# A Helical Minibinder against Phosphatidylethanolamine-Binding Protein

Target, phosphatidylethanolamine-binding protein (possibly one domain of it): MQLTSPNFADRKPMSREHTCDGKNISPALEWSGVPQGTRSLVLIVDDPDAPDPAHPKMTWVHWVLYNIPATASALPEGVADKDLPEGTLQGINDWKKTGYGGPCPPIGEHRYFHKLYAVDVILPDLMRPTKGKLEKAMDGHVLSKAELVGLYER

Starting minibinder, 94 residues: QSEKERYDKEFKEKVKEALKKFVESGNFEDFEEQFGGLMDELAKRAEENPELEELYKKYQSFQEFAFTLMKEVQDQLDEEKREKLIERIRKALK

Co-folded model of the target and the binder:
């Protein structure tokens, strides 16, 4: 399974359009090679370099999506809630909101990991789960994962 | 002088009071709720006054900095250690 973006290359800078310094809109994401047996997809975007890559303290969560239909192959740039693939549910980021929160690093250049998981279940509505609750719910169900890393410094 | 400067000053004072309570209690959930409410109010006002968007971005970045440090010490019984780490957050609040 592969995850790419027309907006940035893996381990390369993200445009300020996707960050708090611009429009704060999600990047376009595209994927392929979803394995047979996949019932849904999970997208988690997080940053392990918070607050400072020289002294990281926690992984900061930017976006949580689950129950993305297995037939979906992309999310458009700046996708609105109403335009998410049918059945897609959202979790809560570390700003305590659903939806995408863009890079806003307080110190240094951070790595923003866009992680896509193919899972063999359709999860119940977990009611705006945290990353931790979602990861626990999909434990033992992950068939494949892909990763795309963007960089940003303010 | 400006609405932005007046609001920023008021916002900082409310955050300083919340930080003092966190030093005393170690209760991060209370701070998180109070700060979230201040950010929600600021976001609402920024819809009416674009000058306040700059403050929202400033405090969005501050939120990541402050929350990561506060979560590290939230369960410590040692008030003195909490005070030491919070001084870094107070400096960033200028």
């Amino acid at each position: 399974m592969q995850l790419t973006s027309p907006n940035f290359a893996d381990r390369k800078p993200m445009s300020r359009e996707h960050t708090c310094d611009g429009k704060n809109i999600s990047p376009a994401l595209e994927w392929s090679g979803v394995p047979q047996g996949t019932r849904s997809l999970v997208l988690i975007v997080d940053d392990p370099d918070a607050p400072d890559p020289a002294h990281p303290k926690m992984t900061w969560v930017h976006w949580v999506l689950y129950n993305i239909p297995a037939t979906a192959s992309a999310l458009p740039e700046g996708v609105a809630d109403k335009d998410l693939p049918e059945g897609t549910l959202q979790g809560i980021n570390d700003w305590k909101k659903t939806g995408y929160g863009g890079p806003c690093p307080p110190i240094g250049e951070h790595r923003y990991f866009h992680k896509l998981y193919a899972v063999d279940v359709i999860l119940p509505d977990l009611m705006r789960p945290t990353k931790g609750k979602l990861e626990k719910a999909m434990d033992g169900h992950v068939l494949s994962k892909a990763e795309l890393v963007g960089l940003y410094e303010r | 002088q400006s609405e932005k400067e007046r609001y920023d000053k008021e916002f900082k004072e409310k955050v300083k009071e919340a930080l003092k309570k966190f030093v005393e209690s170690g209760n991060f959930e209370d701070f998180e709720e109070q700060f979230g409410g201040l950010m929600d109010e600021l976001a609402k006002r920024a819809e009416e006054n674009p000058e306040l968007e700059e403050l929202y971005k400033k405090y969005q970045s501050f939120q990541e900095f402050a929350f990561t440090l506060m979560k590290e010490v939230q369960d410590q019984l040692d008030e003195e250690k909490r005070e030491k780490l919070i001084e870094r957050i107070r400096k960033a609040l200028k």

All structures here are computer models, and every effect on binding is a prediction made by scoring those modelled interfaces, not a measurement.

1. The first variant combines Q60K, E64Q and T68S, all on the binder's helix 3. In the starting design, Q60 lies against the target's W95 and C104, and its backbone hydrogen-bonds to W95. E64 sits against A50, W60 and P106, with its negative charge close to that of the target's D47. T68 touches A50, P51, M58 and W60. Against the target, Q60K+E64Q+T68S is predicted to make for a better binder, and all three replacements enter the baseline. K60 still rests on W95 but loses C104 and the backbone hydrogen bond. Q64 keeps all three of its neighbors, while the smaller S68 retains only P51 and M58. Elsewhere, the binder's K57 no longer hydrogen-bonds to the backbone of C20. Since contacts are mostly lost, the likeliest gain is relief of the repulsion between E64 and D47, though the three replacements are not separated.

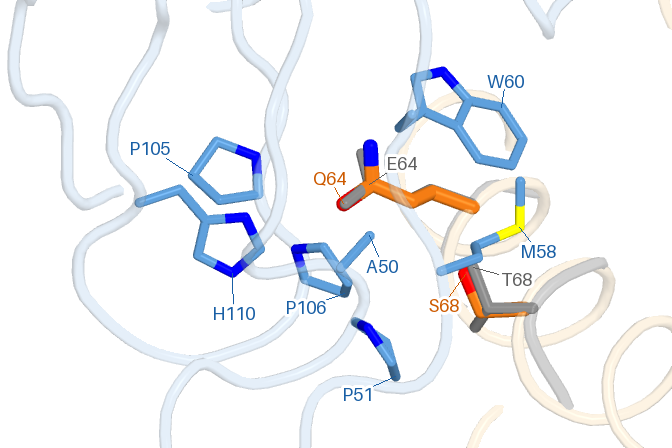
Close-up of E64Q and T68S near the target's A50, P51, M58, W60, P105, P106 and H110, with old side chains gray, new ones orange and target residues blue. Each close-up shows one of several predicted models, with close polar atoms joined by dashes; the text counts only contacts that most of the models share.

2. The next variant carries K57R, S61A, Q64L and S68A, again on helix 3. In the baseline, K57 lies on the target's C20, and the S61 side chain hydrogen-bonds to the backbone of C104. Q64 covers A50, W60 and P106, and S68 meets P51 and M58. With K57R+S61A+Q64L+S68A installed, the binder is predicted to prove far inferior, so the baseline stands. The model finds no dependable placement for the variant, and no new contacts can be read from it. One plausible factor is the loss of polar groups at 61, 64 and 68, since alanine and leucine side chains cannot hydrogen-bond. The blame cannot be divided among the four.

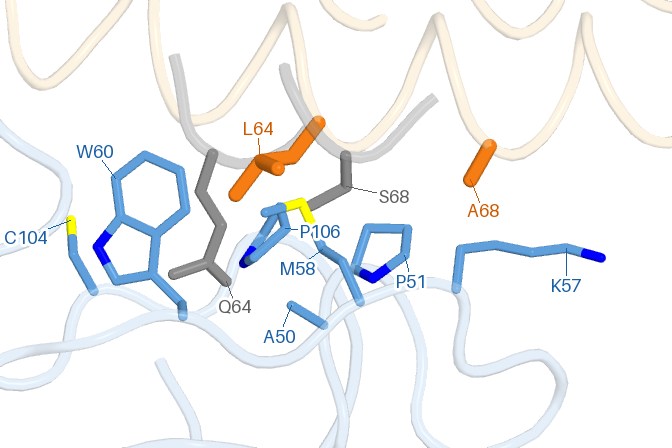
Close-up of Q64L and S68A near the target's A50, P51, K57, M58, W60, C104 and P106.

3. This variant pairs Q63D with F67D, one helical turn apart on helix 3. Q63 rests on the target's W95, and F67 lies against W60. Judged against the running best, Q63D+F67D is predicted to confer greatly diminished binding to the target, and neither replacement is kept. The modelled complex is too uncertain to show what either aspartate touches. A reasonable inference is that a small, charged side chain is a poor substitute for phenylalanine beside a tryptophan. Q63D may contribute as well, and the pair does not show how much.

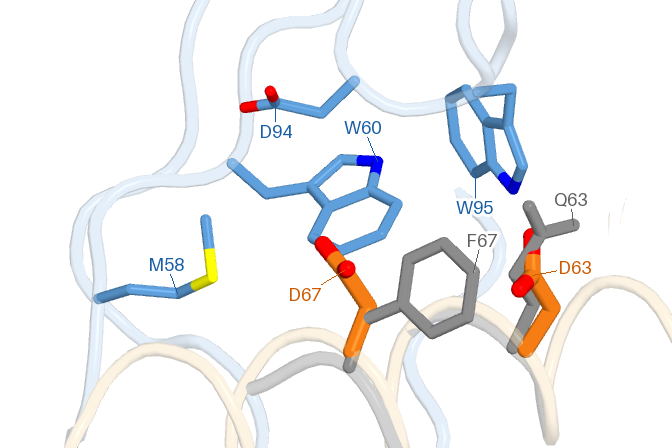
Close-up of F67D and Q63D, laid onto the earlier design's pose, near the target's M58, W60, D94 and W95.

4. Four replacements come together here: E32Y on helix 2, and Y56D, K60Y and S68Q on helix 3. E32 forms a salt bridge with the target's K96 and lies along it. Y56 has no steady target contact. K60 covers W95, and S68 touches P51 and M58. With E32Y+Y56D+K60Y+S68Q in place, predicted binding falls steeply, and the baseline is unchanged. No reliable arrangement of the new side chains emerges. E32Y removes the negative charge that pairs with K96, which probably costs something, but the larger side chain at 68 and the other two changes could matter equally.

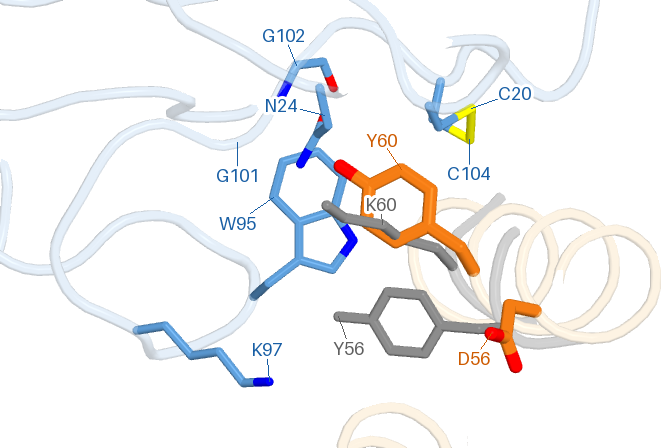
Close-up of K60Y and Y56D, laid onto the earlier design's pose, near the target's C20, N24, W95, K97, G101, G102 and C104.

5. The variant K60G+F67L trims two side chains on helix 3. K60 lies on the target's W95, and F67 on W60. Against the target, K60G+F67L is predicted to make for a much worse binder, and both positions keep their baseline residues. Here the model does show an interface. G60 makes only a marginal contact with C104, whereas L67 still reaches W60. Losses spread beyond the edited positions: the binder's Q63 leaves W95, and L69 leaves K57. Glycine has no side chain with which to cover W95, a likely part of the deficit. Leucine's lack of an aromatic ring at 67 may add to it.

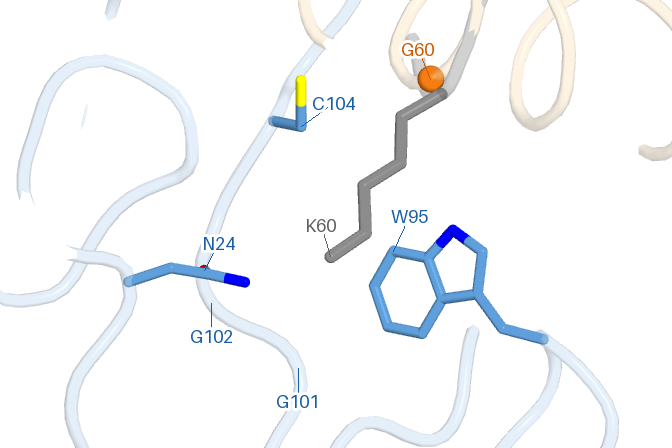
Close-up of K60G near the target's N24, W95, G101, G102 and C104.

6. This variant joins Q63Y on helix 3 to E72D in the loop that follows. Q63 touches the target's W95, while E72 lies on K57 and forms a salt bridge with it. With Q63Y+E72D installed, the binder is predicted to prove about equivalent, so the replacements are not carried forward. Y63 spans both W60 and W95, D72 preserves the salt bridge with K57, and the binder's F67 gains contact with M58. The added contacts bring no predicted advantage, and the model gives no clear reason why. The conserved charge at 72 at least fits the absence of a loss.

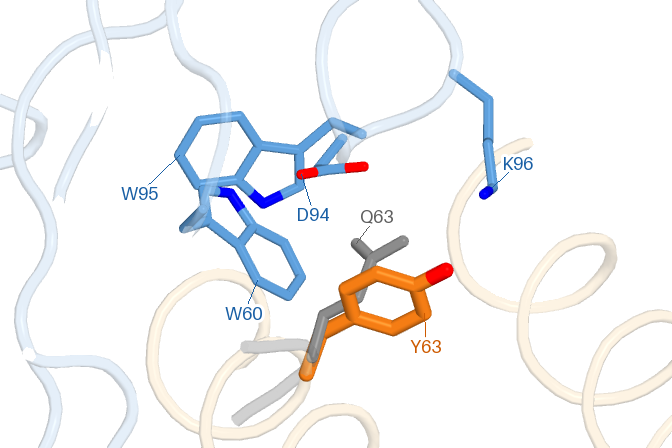
Close-up of Q63Y near the target's W60, D94, W95 and K96.

7. Three helix 3 positions become hydrophobic in Q64F+S68I+K71I. Q64 sits among the target's A50, W60 and P106, S68 meets P51 and M58, and K71 lies on M58. Judged against the running best, Q64F+S68I+K71I is predicted to confer greatly diminished binding to the target, and the baseline stands. The variant has no trustworthy modelled placement. All three new side chains are nonpolar, and two are larger than those they replace, so crowding at 64 and 68 is a fair suspicion. The result cannot say which replacement is responsible.

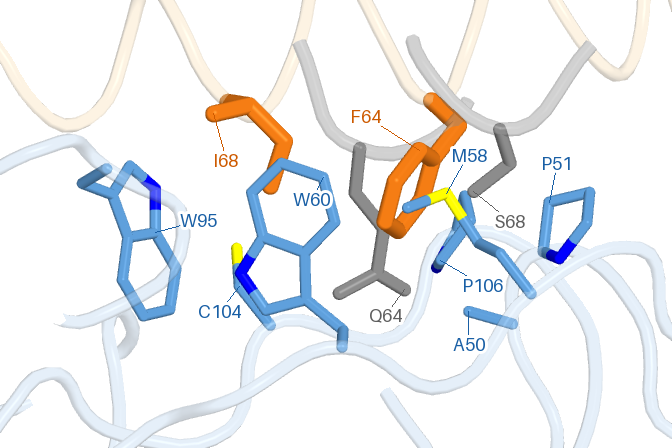
Close-up of Q64F and S68I near the target's A50, P51, M58, W60, W95, C104 and P106.

8. The next variant comprises D40S on helix 2 with S61V and F67L on helix 3. D40 forms a salt bridge with the target's K97, S61 hydrogen-bonds to the backbone of C104, and F67 covers W60. With D40S+S61V+F67L in place, predicted binding falls sharply, and none of the three is retained. The new contacts cannot be assigned with confidence. Serine carries no charge to pair with K97, and valine cannot make a side-chain hydrogen bond, so the lost polar interactions offer a likely explanation, shared in unknown proportion with F67L.

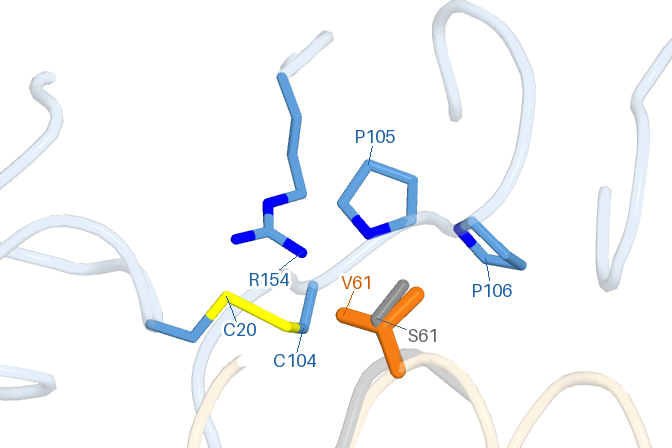
Close-up of S61V, laid onto the earlier design's pose, near the target's C20, C104, P105, P106 and R154.

9. Two neighboring residues change in S68L+L69M. S68 touches the target's P51 and M58, and L69 lies against K57. Against the target, S68L+L69M is predicted to make for a far worse binder, and the baseline is retained. The interface is not modelled with any certainty. L69M exchanges one nonpolar side chain for another of similar size, whereas S68L puts a bulky group where a small one sat. Crowding at 68 is therefore the more likely cause, although the pair leaves this unproven.

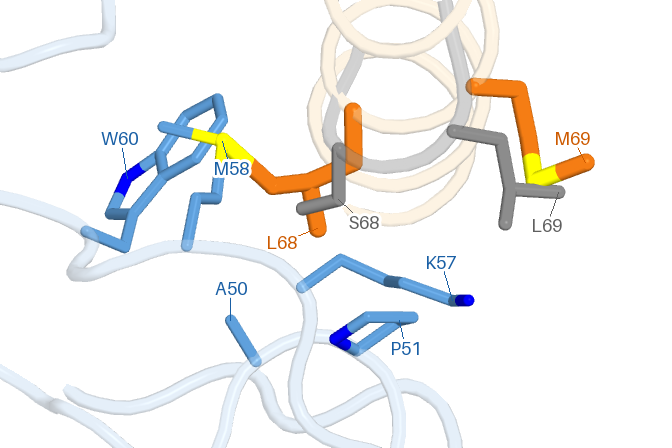
Close-up of S68L and L69M near the target's A50, P51, K57, M58 and W60.

10. This variant combines K57R and L69E on helix 3, E72P in the loop, and I89V on helix 4. K57 lies on the target's C20, L69 touches K57 of the target, and E72 forms a salt bridge with that same lysine. I89 has no steady target contact. With K57R+L69E+E72P+I89V installed, the binder is predicted to prove far superior, and all four replacements join the baseline. R57 keeps its place on C20. E69 takes over the salt bridge with the target's K57, while P72 makes only slight contact with K57 and M58. The binder's R88 now brings a like charge near K57. Placing an acid at 69 suits the target's lysine and probably helps, but the size of the gain belongs to the group.

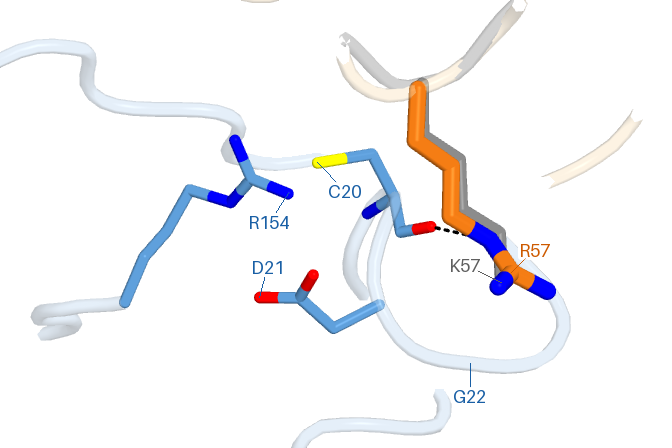
Close-up of K57R near the target's C20, D21, G22 and R154.

11. The variant G36V+I86A changes one residue on helix 2 and one on helix 4. Neither G36 nor I86 has a steady target contact. Judged against the running best, G36V+I86A is predicted to confer improved binding to the target, and both replacements are carried forward. V36 now lies against the target's K96, while A86 remains out of contact. Valine offers a nonpolar surface to the hydrocarbon part of the lysine, a plausible source of the gain. Any contribution from I86A is not explained by contacts.

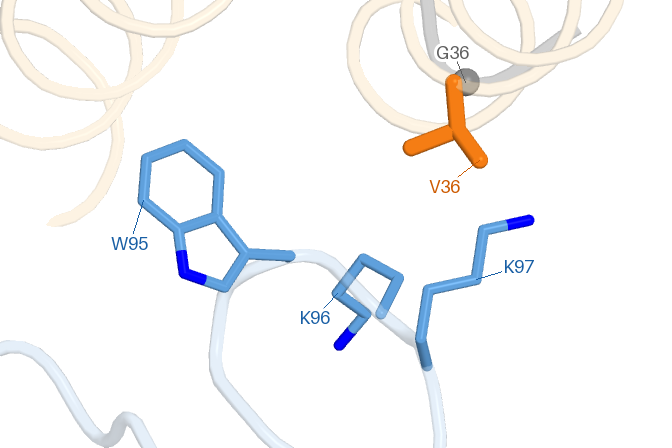
Close-up of G36V near the target's W95, K96 and K97.

12. Here F65Y on helix 3 accompanies E79K on helix 4. F65 rests on the target's P51, P106 and I107, and E79 has no steady target contact. With F65Y+E79K in place, predicted binding stays about level, so the baseline keeps F65 and E79. Y65 touches the same three target residues, and K79 stays out of contact. Tyrosine preserves the aromatic ring, which probably explains why this nonpolar patch accepts it.

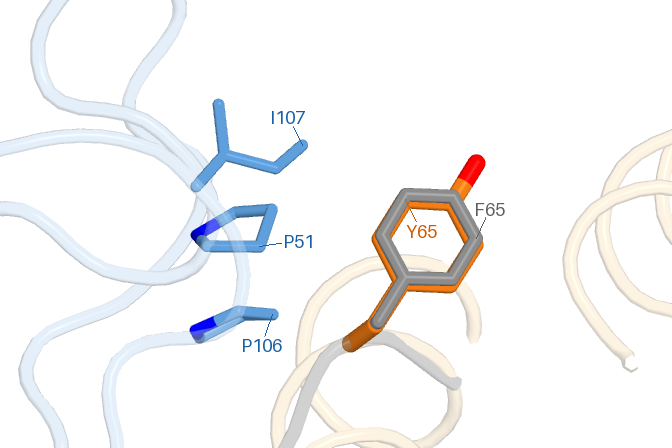
Close-up of F65Y near the target's P51, P106 and I107.

13. Four contact positions change in E32N+R57N+Q63G+Q64H. E32 pairs with the target's K96. R57 lies on C20 and D21, with a like charge near R154. Q63 covers W95, and Q64 sits against A50, W60 and P106. Against the target, E32N+R57N+Q63G+Q64H is predicted to make for a far worse binder, and the baseline stands. No dependable placement supports a reading of the new contacts. Asparagine has no charge with which to hold K96, and glycine no side chain to cover W95. Both losses are likely contributors, but they cannot be ranked.

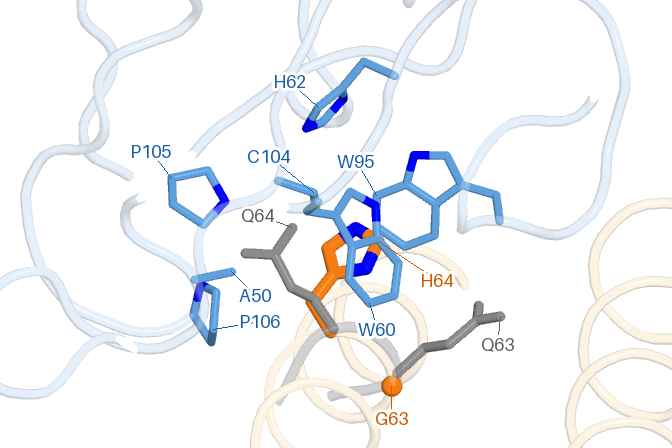
Close-up of Q64H and Q63G, laid onto the earlier design's pose, near the target's A50, W60, H62, W95, C104, P105 and P106.

14. This variant contains Q34K on helix 2, Q64M and S68I on helix 3, and P72E in the loop. Q34 has no steady target contact. Q64 touches the target's A50, W60 and P106; S68 touches A50, P51 and M58; P72 only grazes K57 and M58. With Q34K+Q64M+S68I+P72E installed, the binder is predicted to prove far inferior, and no replacement is kept. The model shows M64 on W60, W95 and P106, I68 on A50, P51, K57, M58 and W60, and E72 in a salt bridge with K57. Yet S61 loses its hydrogen bond to the backbone of C104, and F65 leaves P51 and P106. The bulkier side chains may gain their own contacts at their neighbors' expense.

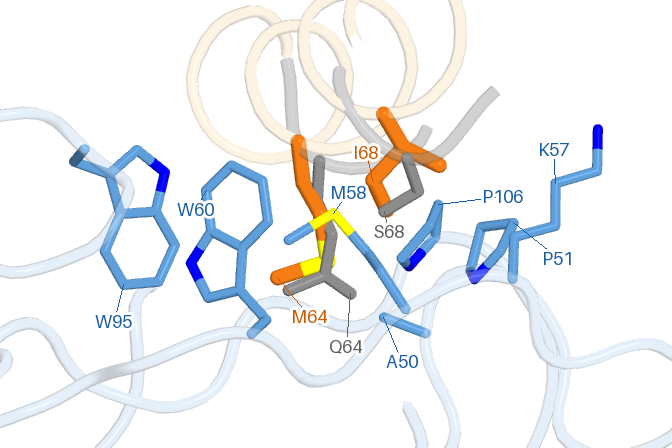
Close-up of Q64M and S68I near the target's A50, P51, K57, M58, W60, W95 and P106.

15. The variant Q64K+F65Q+S68M+E69F alters four positions on helix 3. Q64 lies against the target's A50, W60 and P106, F65 against P51, P106 and I107, and S68 against A50, P51 and M58. E69 forms a salt bridge with K57. Judged against the running best, Q64K+F65Q+S68M+E69F is predicted to confer greatly diminished binding to the target, and the baseline is unchanged. The new side chains have no reliable modelled positions. F65Q gives up an aromatic ring on a nonpolar patch, and E69F gives up the charge facing K57. Either could weaken the interface, and the variant does not separate them.

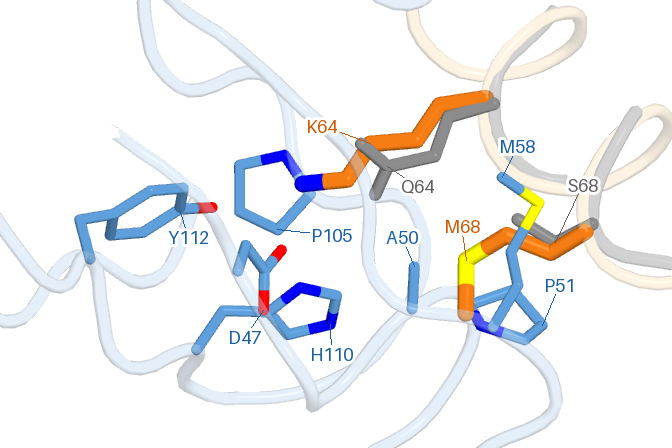
Close-up of Q64K and S68M, laid onto the earlier design's pose, near the target's D47, A50, P51, M58, P105, H110 and Y112.

The best design overall is the variant from paragraph 11, which carries G36V, K57R, Q60K, E64Q, T68S, L69E, E72P, I86A and I89V relative to the start. It is predicted to bind far better than the starting design.

Final minibinder: QSEKERYDKEFKEKVKEALKKFVESGNFEDFEEQFVGLMDELAKRAEENPELEELYRKYKSFQQFAFSEMKPVQDQLDEEKREKLAERVRKALK

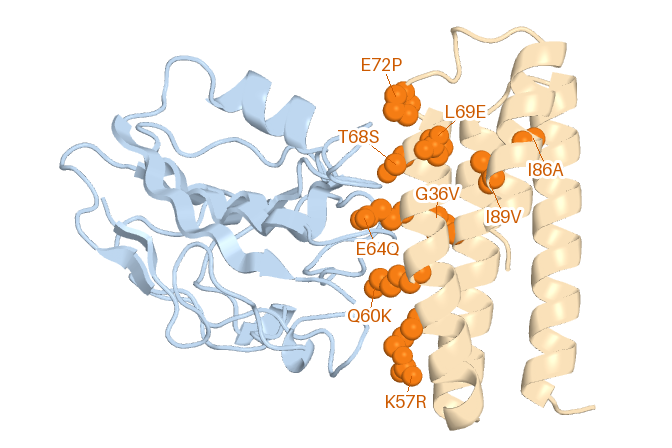
The whole final complex, with the target pale blue, the binder pale orange and the side chains that differ from the start shown as orange spheres.

What this target wants from a binder, as far as the predictions go, is a closely fitted helix 3 supported by charged contacts from helix 2. At the center, they favor an aromatic residue at 65, where F and Y perform alike against P51, P106 and I107, and F at 67 against W60. Position 64 favors uncharged, polar Q, and 68 favors small S; every other residue tried at either place after the first variant accompanies a large predicted loss, though always in company. Around W95, K at 60 and Q or Y at 63 are the favored choices, while glycine at either appears in losing combinations. S at 61 is worth keeping for its hydrogen bonds.

Toward the edge, the target's lysines call for acids: E32 for K96, D40 for K97 and E69 for K57. V36 adds a nonpolar contact with K96. At 57, R belongs to the final design, although K57R also occurs in a losing group, so its own value remains open.

The predictions advise against bulk at 68, acids at 63 and 67, and the loss of charge opposite the lysines. Because every variant combines replacements, these are preferences to test one at a time.